# Editing a minibinder against a Mog1p/PsbP-like protein

The target is a Mog1p/PsbP-like protein from Boletales.

Target sequence: MPAPAQKELFGGAIVADLPPRVIDVSNLRQVPDNQEVFVYAENSVSFVIEILEAVAAPDDHGAARFHFDSLAHDNDAEGCTVLDIQDVINDRGDDTPSPIVLQGTQQIRKYNRPVLDQVEIMLSLFRVKRKDIDIVVTVNIPVLAADGGAISRERVAGIKTDFDKLVRSLQIIDYSLFA

Starting binder: DRAAFALFLELLPAFADPEARARLTPEQRELLRKLVDEHVYVPSFKTGKPRQDGSFRLSPEYIAFRRAKDAARQ

Folding the sequences together gives this model.
Amino acid sequence: MPAPAQKELFGGAIVADLPPRVIDVSNLRQVPDNQEVFVYAENSVSFVIEILEAVAAPDDHGAARFHFDSLAHDNDAEGCTVLDIQDVINDRGDDTPSPIVLQGTQQIRKYNRPVLDQVEIMLSLFRVKRKDIDIVVTVNIPVLAADGGAISRERVAGIKTDFDKLVRSLQIIDYSLFA
Amino acid sequence: DRAAFALFLELLPAFADPEARARLTPEQRELLRKLVDEHVYVPSFKTGKPRQDGSFRLSPEYIAFRRAKDAARQ
């Protein structure tokens, strides 16, 4: 049984445990400087880690909703729904902020196709308030997909477990990453 | 379509293995890039950059490192 693999992100300034067979998408195409992107070797499910300017919101749950809505805009989603928002406590004793975890869905049209894909999204928000930075981690799970890449319910559960492990292992090692 | 997705899945593991990655032809690399854009859900691949790009909130040392790394992969 392969063990989870700690990945160095952002030059080693951030680390997190990812599934052992994910592929670093920067090996496949250009990825923006503020992102790390991974995909499973056997499906189209992606993990995206983004470093963003902190958003203005009434509270941390509102910030998570803002980022989820911002993703819907960037996806040109025709609909989006927040299903759940929870605080997840960092119990390691280090300085990494405890994340807010949001679960939701979006309906996304790809390449002007007549059928919308249904995508389940888990979003985790780490608010680095001292630096005015939001770290946003998402997993994007197509459950209905025109390309034939829809993920079975059994596999979806395993992917959500992988996301939980990533989120609970994410640690900021070097705060000098943030300008 | 479904045939394109099957091809995507066939080629994708090669990028997990450095030896297999090194053996990809330029045509295969370009095809895989296009298939990633088509089948992987990453908003920045559609827009060219995130809506809230925080790259200047990252240290100049990291930005330089990242861009040198990206240039070496082309």
């Amino acid at each position: 049984m392969p063990a989870p693999a700690q990945k160095e992100l952002f030059g080693g300034a951030i680390v997190a445990d990812l599934p052992p067979r994910v592929i670093d998408v920067s090996n496949l195409r250009q990825v923006p400087d503020n992102q790390e992107v991974f995909v499973y070797a056997e499906n189209s499910v992606s993990f995206v880690i983004e470093i963003l300017e902190a958003v203005a919101a009434p509270d941390d749950h509102g910030a998570a909703r803002f980022h989820f809505d911002s993703l819907a805009h960037d996806n040109d989603a025709e609909g989006c729904t927040v299903l759940d928002i929870q605080d997840v406590i960092n119990d390691r004793g280090d300085d990494t902020p405890s994340p807010i975890v949001l679960q939701g869905t979006q309906q996304i049209r790809k390449y002007n196709r007549p059928v919308l894909d249904q995508v389940e999204i888990m979003l985790s928000l780490f608010r680095v308030k001292r630096k005015d930075i939001d770290i946003v981690v998402t997993v994007n799970i197509p459950v209905l997909a025109a390309d034939g890449g829809a993920i079975s319910r059994e596999r979806v559960a395993g992917i959500k477990t992988d996301f939980d492990k990533l989120v609970r292992s994410l640690q900021i090692i070097d705060y000098s990453l943030f300008a | 379509d479904r045939a394109a997705f099957a091809l995507f899945l066939e080629l994708l593991p090669a990028f997990a293995d450095p030896e297999a990655r090194a053996r990809l032809t330029p045509e295969q690399r370009e095809l895989l890039r296009k298939l990633v854009d088509e089948h992987v859900y990453v908003p920045s691949f559609k827009t060219g950059k995130p809506r809230q790009d925080g790259s200047f909130r990252l240290s100049p040392e990291y930005i330089a490192f990242r861009r040198a790394k990206d240039a070496a992969r082309q």

Every structure and binding outcome here is predicted, and nothing has been measured.

## Round 1: D53G, R57L, Y62V, F65W

In the binder's central loop, D53 grazes target N34 and R57 forms salt bridges with target E53 and D132. In helix 5, Y62 meets target F10 and L177, and F65 meets G11. Is predicted binding lower or higher after D53G, R57L, Y62V and F65W?

Higher, so this becomes the incumbent. L57 lies against target I51, L52, E53 and I133, keeping the backbone hydrogen bond to A179. W65 adds F10, V62 keeps its predecessor's partners, and G53 makes only glancing contact. Broader nonpolar contact may help, though no edit can be credited alone.

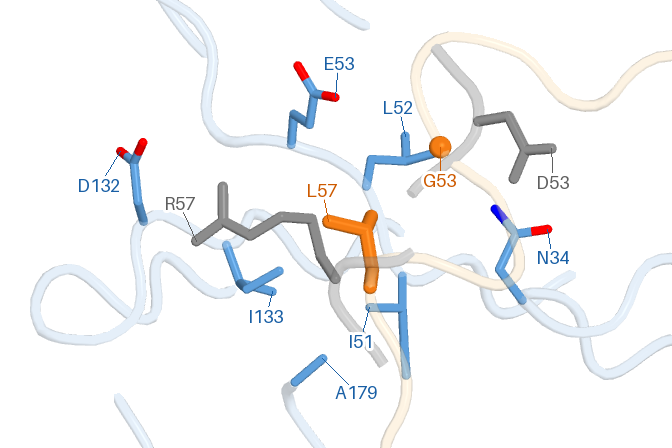
R57L and D53G near target N34, I51, L52, E53 and I133, with old side chains gray, new ones orange and target residues blue. The close-ups each come from a single predicted structure, whose polar contacts are dashed; the description keeps to bonds found in a majority of the models.

## Round 2: V36L

Binder V36, in helix 3, only brushes target V25 and L28. Is V36L worth synthesizing for tighter binding?

Likely yes: predicted binding improves, and the edit joins the incumbent. Leucine settles against target L28, probably because its extra length reaches this hydrophobic patch.

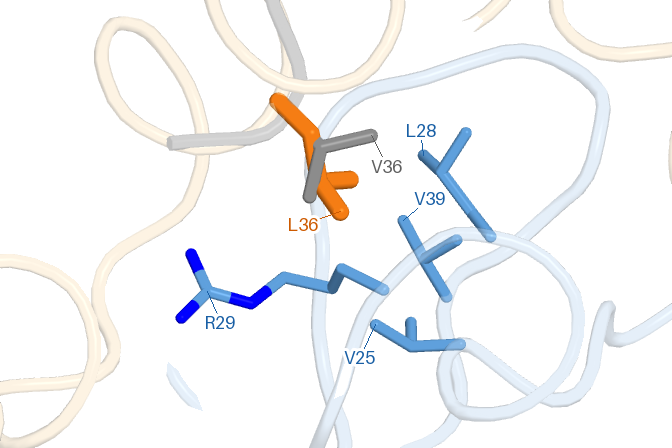
V36L beside target V25, L28 and R29.

## Round 3: L12P

Binder L12, in helix 1, rests on target I23 and A41. Would skipping L12P mean missing a better binder?

No, predicted binding falls sharply. Proline keeps only A41, and binder F5 and F8 also lose contacts. Lacking a backbone NH, proline probably distorts the helix.

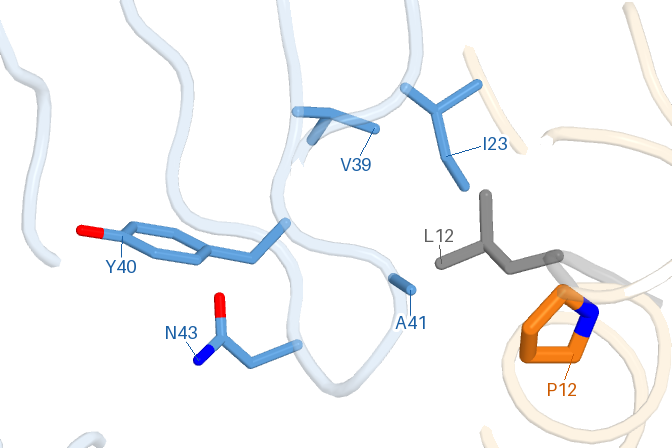
L12P near target I23 and A41.

## Round 4: F45V, S59Q, W65Y, D70H

Binder F45, in helix 4, contacts target V25, R29 and V37, while loop residue S59 bonds to L177 through its backbone. W65 covers target F10 and G11, and D70, in helix 5, sits near the like-charged D33. Is modelled binding worse or better with F45V, S59Q, W65Y and D70H?

Much worse. V45 loses the ring's partners and Y65 loses target F10, although Q59 keeps its bond and H70 bonds to the backbone of S26 and R29. Lost hydrophobic contact is a plausible cause, but the edits are not separated.

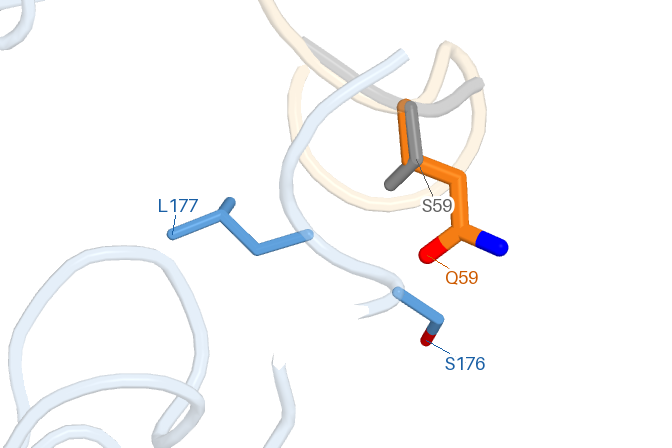
S59Q beside target S176 and L177.

## Round 5: D37F, F45Y, R66K, K69R

Binder D37, in helix 3, pairs with target R29, which F45 also touches. In helix 5, R66 bonds to the backbone of target D33 and Q35 and pairs with E36, while K69 engages D24 and S26. Do D37F, F45Y, R66K and K69R lower or raise predicted binding?

They lower it. F37 finds no stable partner, and Y45 hydrogen-bonds to target R29 but leaves V25 and V37. K66 gives up E36 and the D33 bond, while R69 pairs with D24 and E36. Any of these losses could contribute.

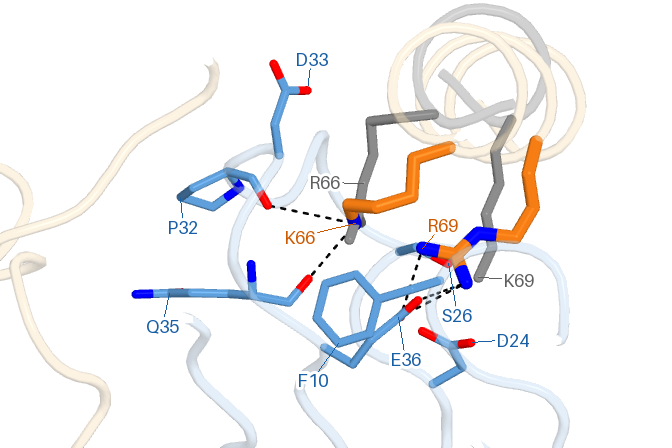
R66K and K69R near target D24, D33, Q35 and E36.

## Round 6: P13G

Binder P13, in helix 1, just skims target A41. Does P13G merit synthesis?

Probably: it is predicted to bind better and enters the incumbent. Glycine touches A41 just as lightly, so its contacts don't explain the gain. Removing proline may ease strain in the helix.

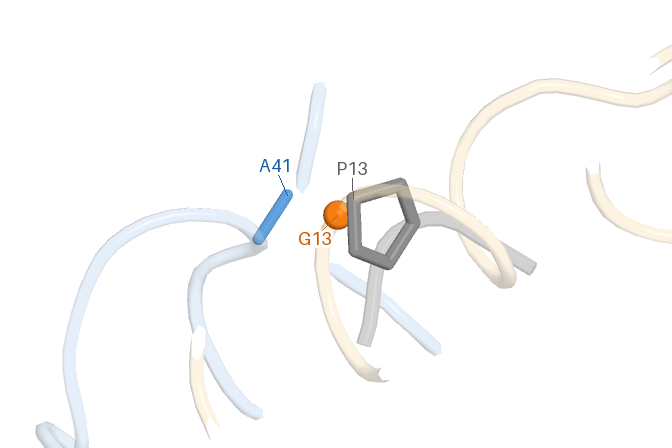
P13G near target A41.

## Round 7: F8Y

Binder F8, in helix 1, leans on target S44. Would leaving F8Y off the panel forfeit a better binder?

No, predicted binding is about the same, so the incumbent stays. Tyrosine only grazes target V39 and N43, suggesting that the S44 contact matters little.

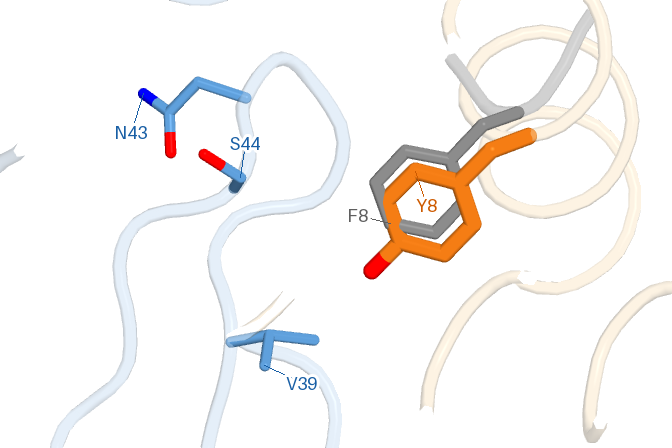
F8Y near target V39, N43 and S44.

## Round 8: F5W

Binder F5, early in helix 1, touches target S44, D147 and G149. Is computed binding worse or better with F5W?

Neither, and the edit is not kept. Tryptophan adds target N43 and G148, but these polar and glycine residues probably offer little hydrophobic surface to bury.

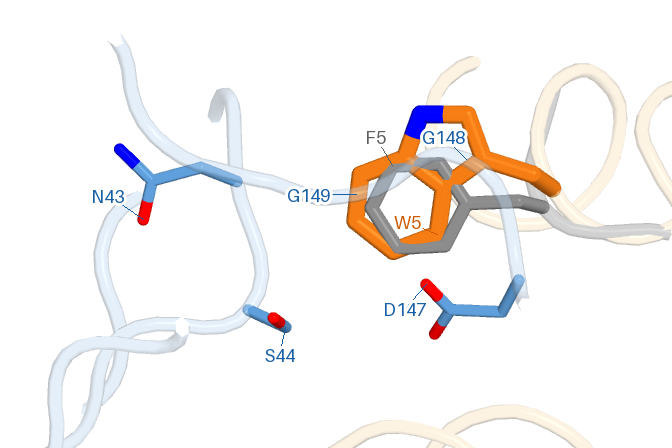
F5W beside target N43, S44 and D147 to G149.

## Round 9: G13M, Y41E, F45D, R51Y

Binder loop residue Y41 nestles among target I108, K110, V119, N140 and P142 and hydrogen-bonds to D117. Loop residue R51 pairs with target E50 and D74, F45 covers V25, R29 and V37, and G13 skims A41. Is predicted binding lower or higher after G13M, Y41E, F45D and R51Y?

Far lower. E41 and D45 form salt bridges with target K110 and R29 but surrender the rings' packing. Y51 has no lasting contact, and M13 remains peripheral. The new charge pairs apparently cannot offset the combined losses.

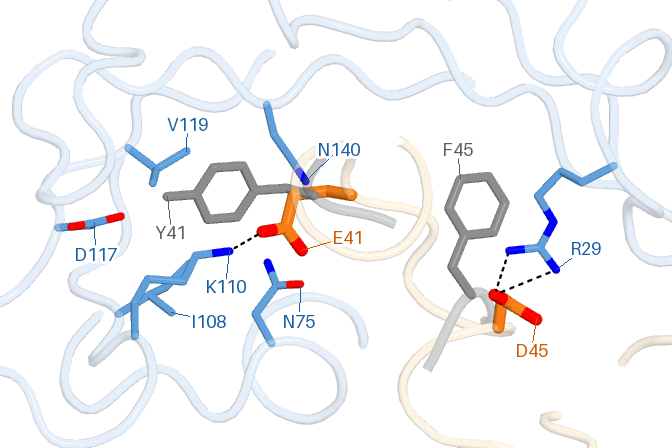
Y41E and F45D near target R29, I108, K110, D117 and V119.

## Round 10: L12M

Binder L12 now contacts target I23, V39 and A41. Is L12M worth making?

Probably not, as predicted binding looks unchanged. Methionine retains I23 and V39 and, unlike proline, suits a helix, which may explain why it is tolerated.

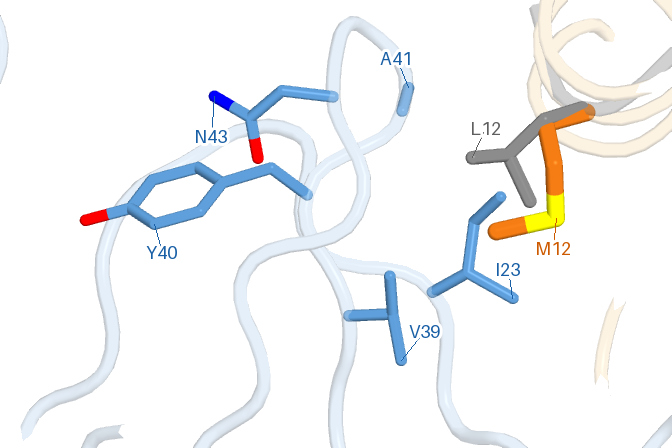
L12M beside target I23, V39 and A41.

## Round 11: L57V

Binder L57 lies against target I51, L52, E53 and I133. Would dropping L57V mean overlooking a better binder?

No, predicted binding declines. Valine keeps the same partners, but nearby binder Q52 and S55 lose hydrogen bonds. Its shorter, branched side chain may shift the loop.

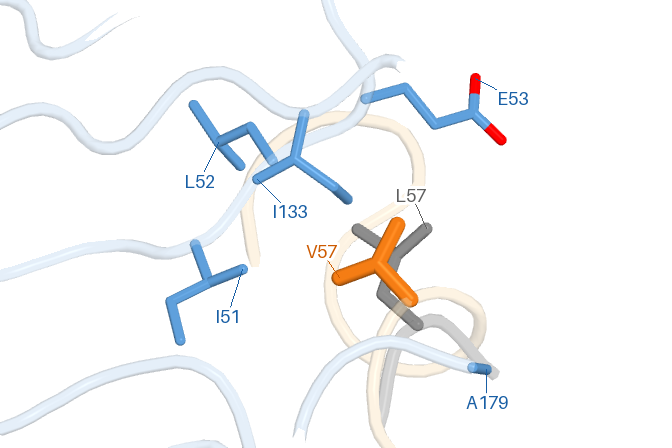
L57V beside target I51, L52, E53 and I133.

## Round 12: L58F

Binder L58, in the same loop, touches target D33, N34 and I51. Is expected binding worse or better with L58F?

Worse. The ring reaches target F10 and L177 but leaves D33, and binder V62 loses its own F10 contact. The extra bulk may displace its neighbours.

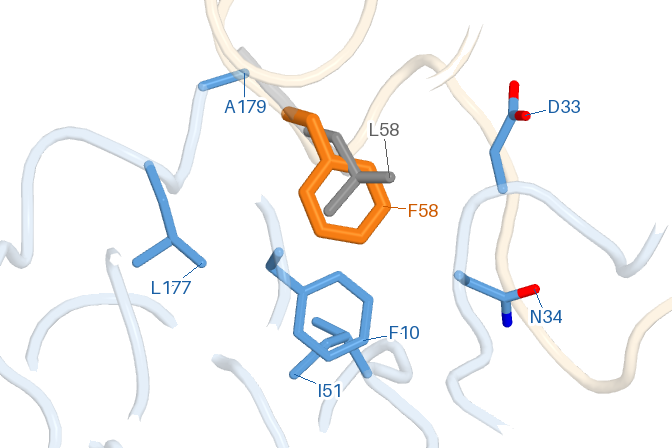
L58F among target F10, D33, N34, I51 and L177.

## Round 13: L36R

In the incumbent, binder L36 rests against target R29. Does L36R lower or raise predicted binding?

It lowers it greatly. Arginine touches target V25 and hydrogen-bonds to S46, while binder S44 and P50 lose target P32. A positive charge probably fits poorly in a largely nonpolar site beside R29.

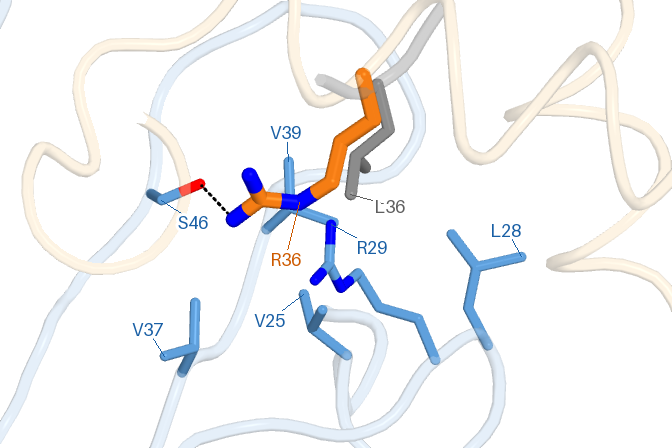
L36R near target V25, R29 and S46.

## Round 14: S44I

Binder S44, in helix 4, touches target P32 and hydrogen-bonds to Q35. Should S44I be synthesized?

No, it is predicted to bind worse. Isoleucine keeps P32 but has no hydroxyl to offer Q35, which likely accounts for the decline.

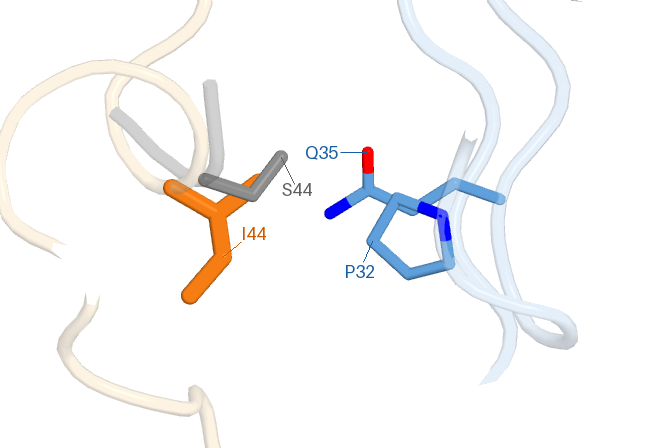
S44I beside target P32 and Q35.

## Round 15: V40T, R51E, Q52K, K69G

In the binder's loops, V40 touches target S44, R51 pairs with E50 and D74, and Q52 bonds to E53 and S70. Binder K69 engages target D24 and S26. Would omitting the variant with V40T, R51E, Q52K and K69G sacrifice a better binder?

No, modelled binding weakens. E51 and G69 lose stable contact, although K52 pairs with target D74 and T40 adds a backbone bond to K110. Reversing a charge beside acidic target residues is a likely contributor, though not tested alone.

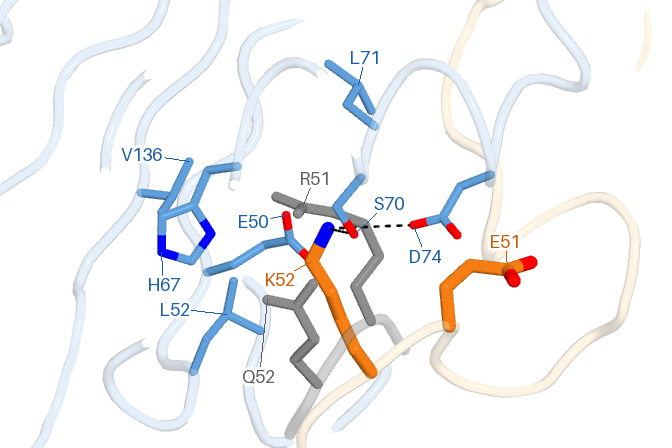
R51E and Q52K near target E50, L52, S70 and D74.

## Round 16: F56R

Binder F56, in the central loop, lies on target E53. Is predicted binding worse or better with F56R?

Neither, so the incumbent stands. Arginine forms a salt bridge with E53, perhaps simply replacing the ring's contact with one of similar value.

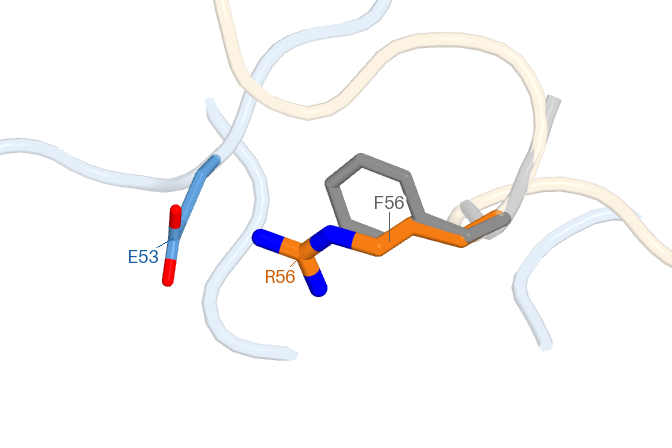
F56R beside target E53.

## Round 17: Q52N

Binder Q52 hydrogen-bonds to target S70 and, backbone to backbone, to E53. Is computed binding lower or higher after Q52N?

Essentially the same, and the edit is left out. Asparagine trades S70 for another bond to the E53 backbone, which may compensate.

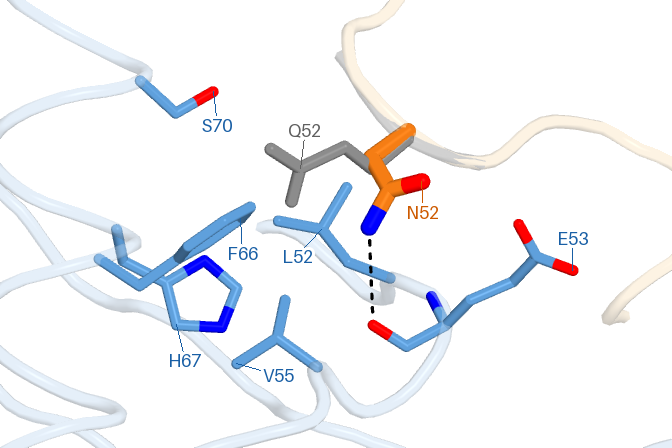
Q52N near target E53 and S70.

## Round 18: R66W

Binder R66 bonds to the backbone of target D33 and Q35 and forms a salt bridge with E36. Is R66W worth synthesizing?

No, it is predicted to bind far worse. Tryptophan touches target F10, D33, Q35 and E36 but makes none of those polar bonds. This acidic site with open backbone carbonyls seems to need arginine's charge and hydrogen-bond donors.

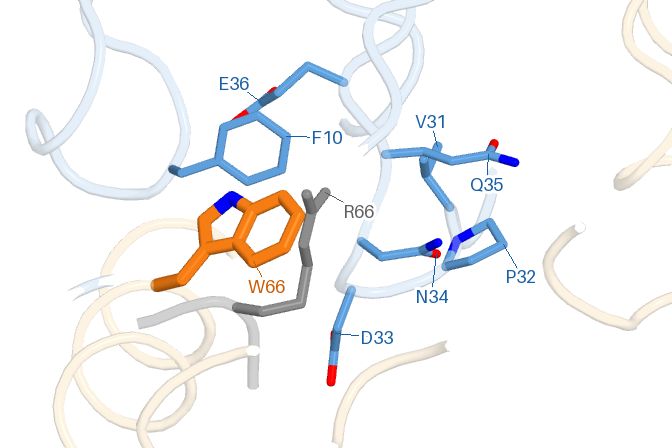
R66W near target F10, D33, Q35 and E36.

## What the target wants

The best design carries P13G, V36L, D53G, R57L, Y62V and F65W, and is predicted to bind far better than the starting binder.

Final binder: DRAAFALFLELLGAFADPEARARLTPEQRELLRKLLDEHVYVPSFKTGKPRQGGSFLLSPEVIAWRRAKDAARQ

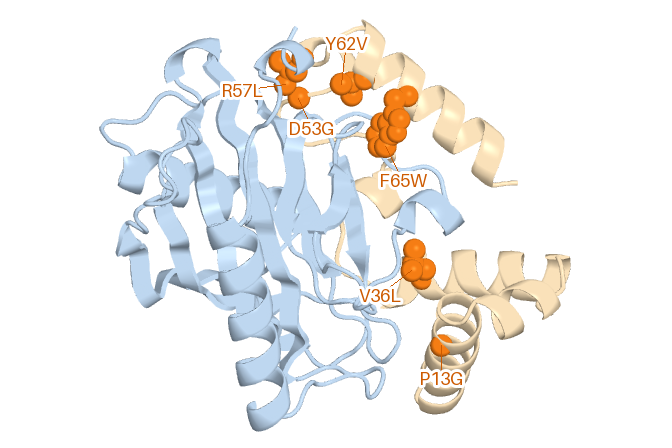
The final complex, with the target pale blue, the binder pale orange and changed side chains as orange spheres.

The predictions favor leucine at binder positions 36, 57 and 58, facing target R29 and the patch around I51, and leucine or methionine at 12, against target I23. They also favor keeping the aromatic Y41, F45 and W65, though these changed only alongside other edits.

On the polar side, they favor arginine at binder 66 for target D33, Q35 and E36, and serine at 44 for target Q35. Grouped edits tentatively support keeping binder D37, R51 and K69 opposite complementary charges.

Binder positions 5, 8, 52 and 56 each accept the single substitution tried, without predicted gain. The models argue against proline at 12 or 13, arginine at 36, valine at 57, extra bulk at 58, and hydrophobic replacements at 44 or 66.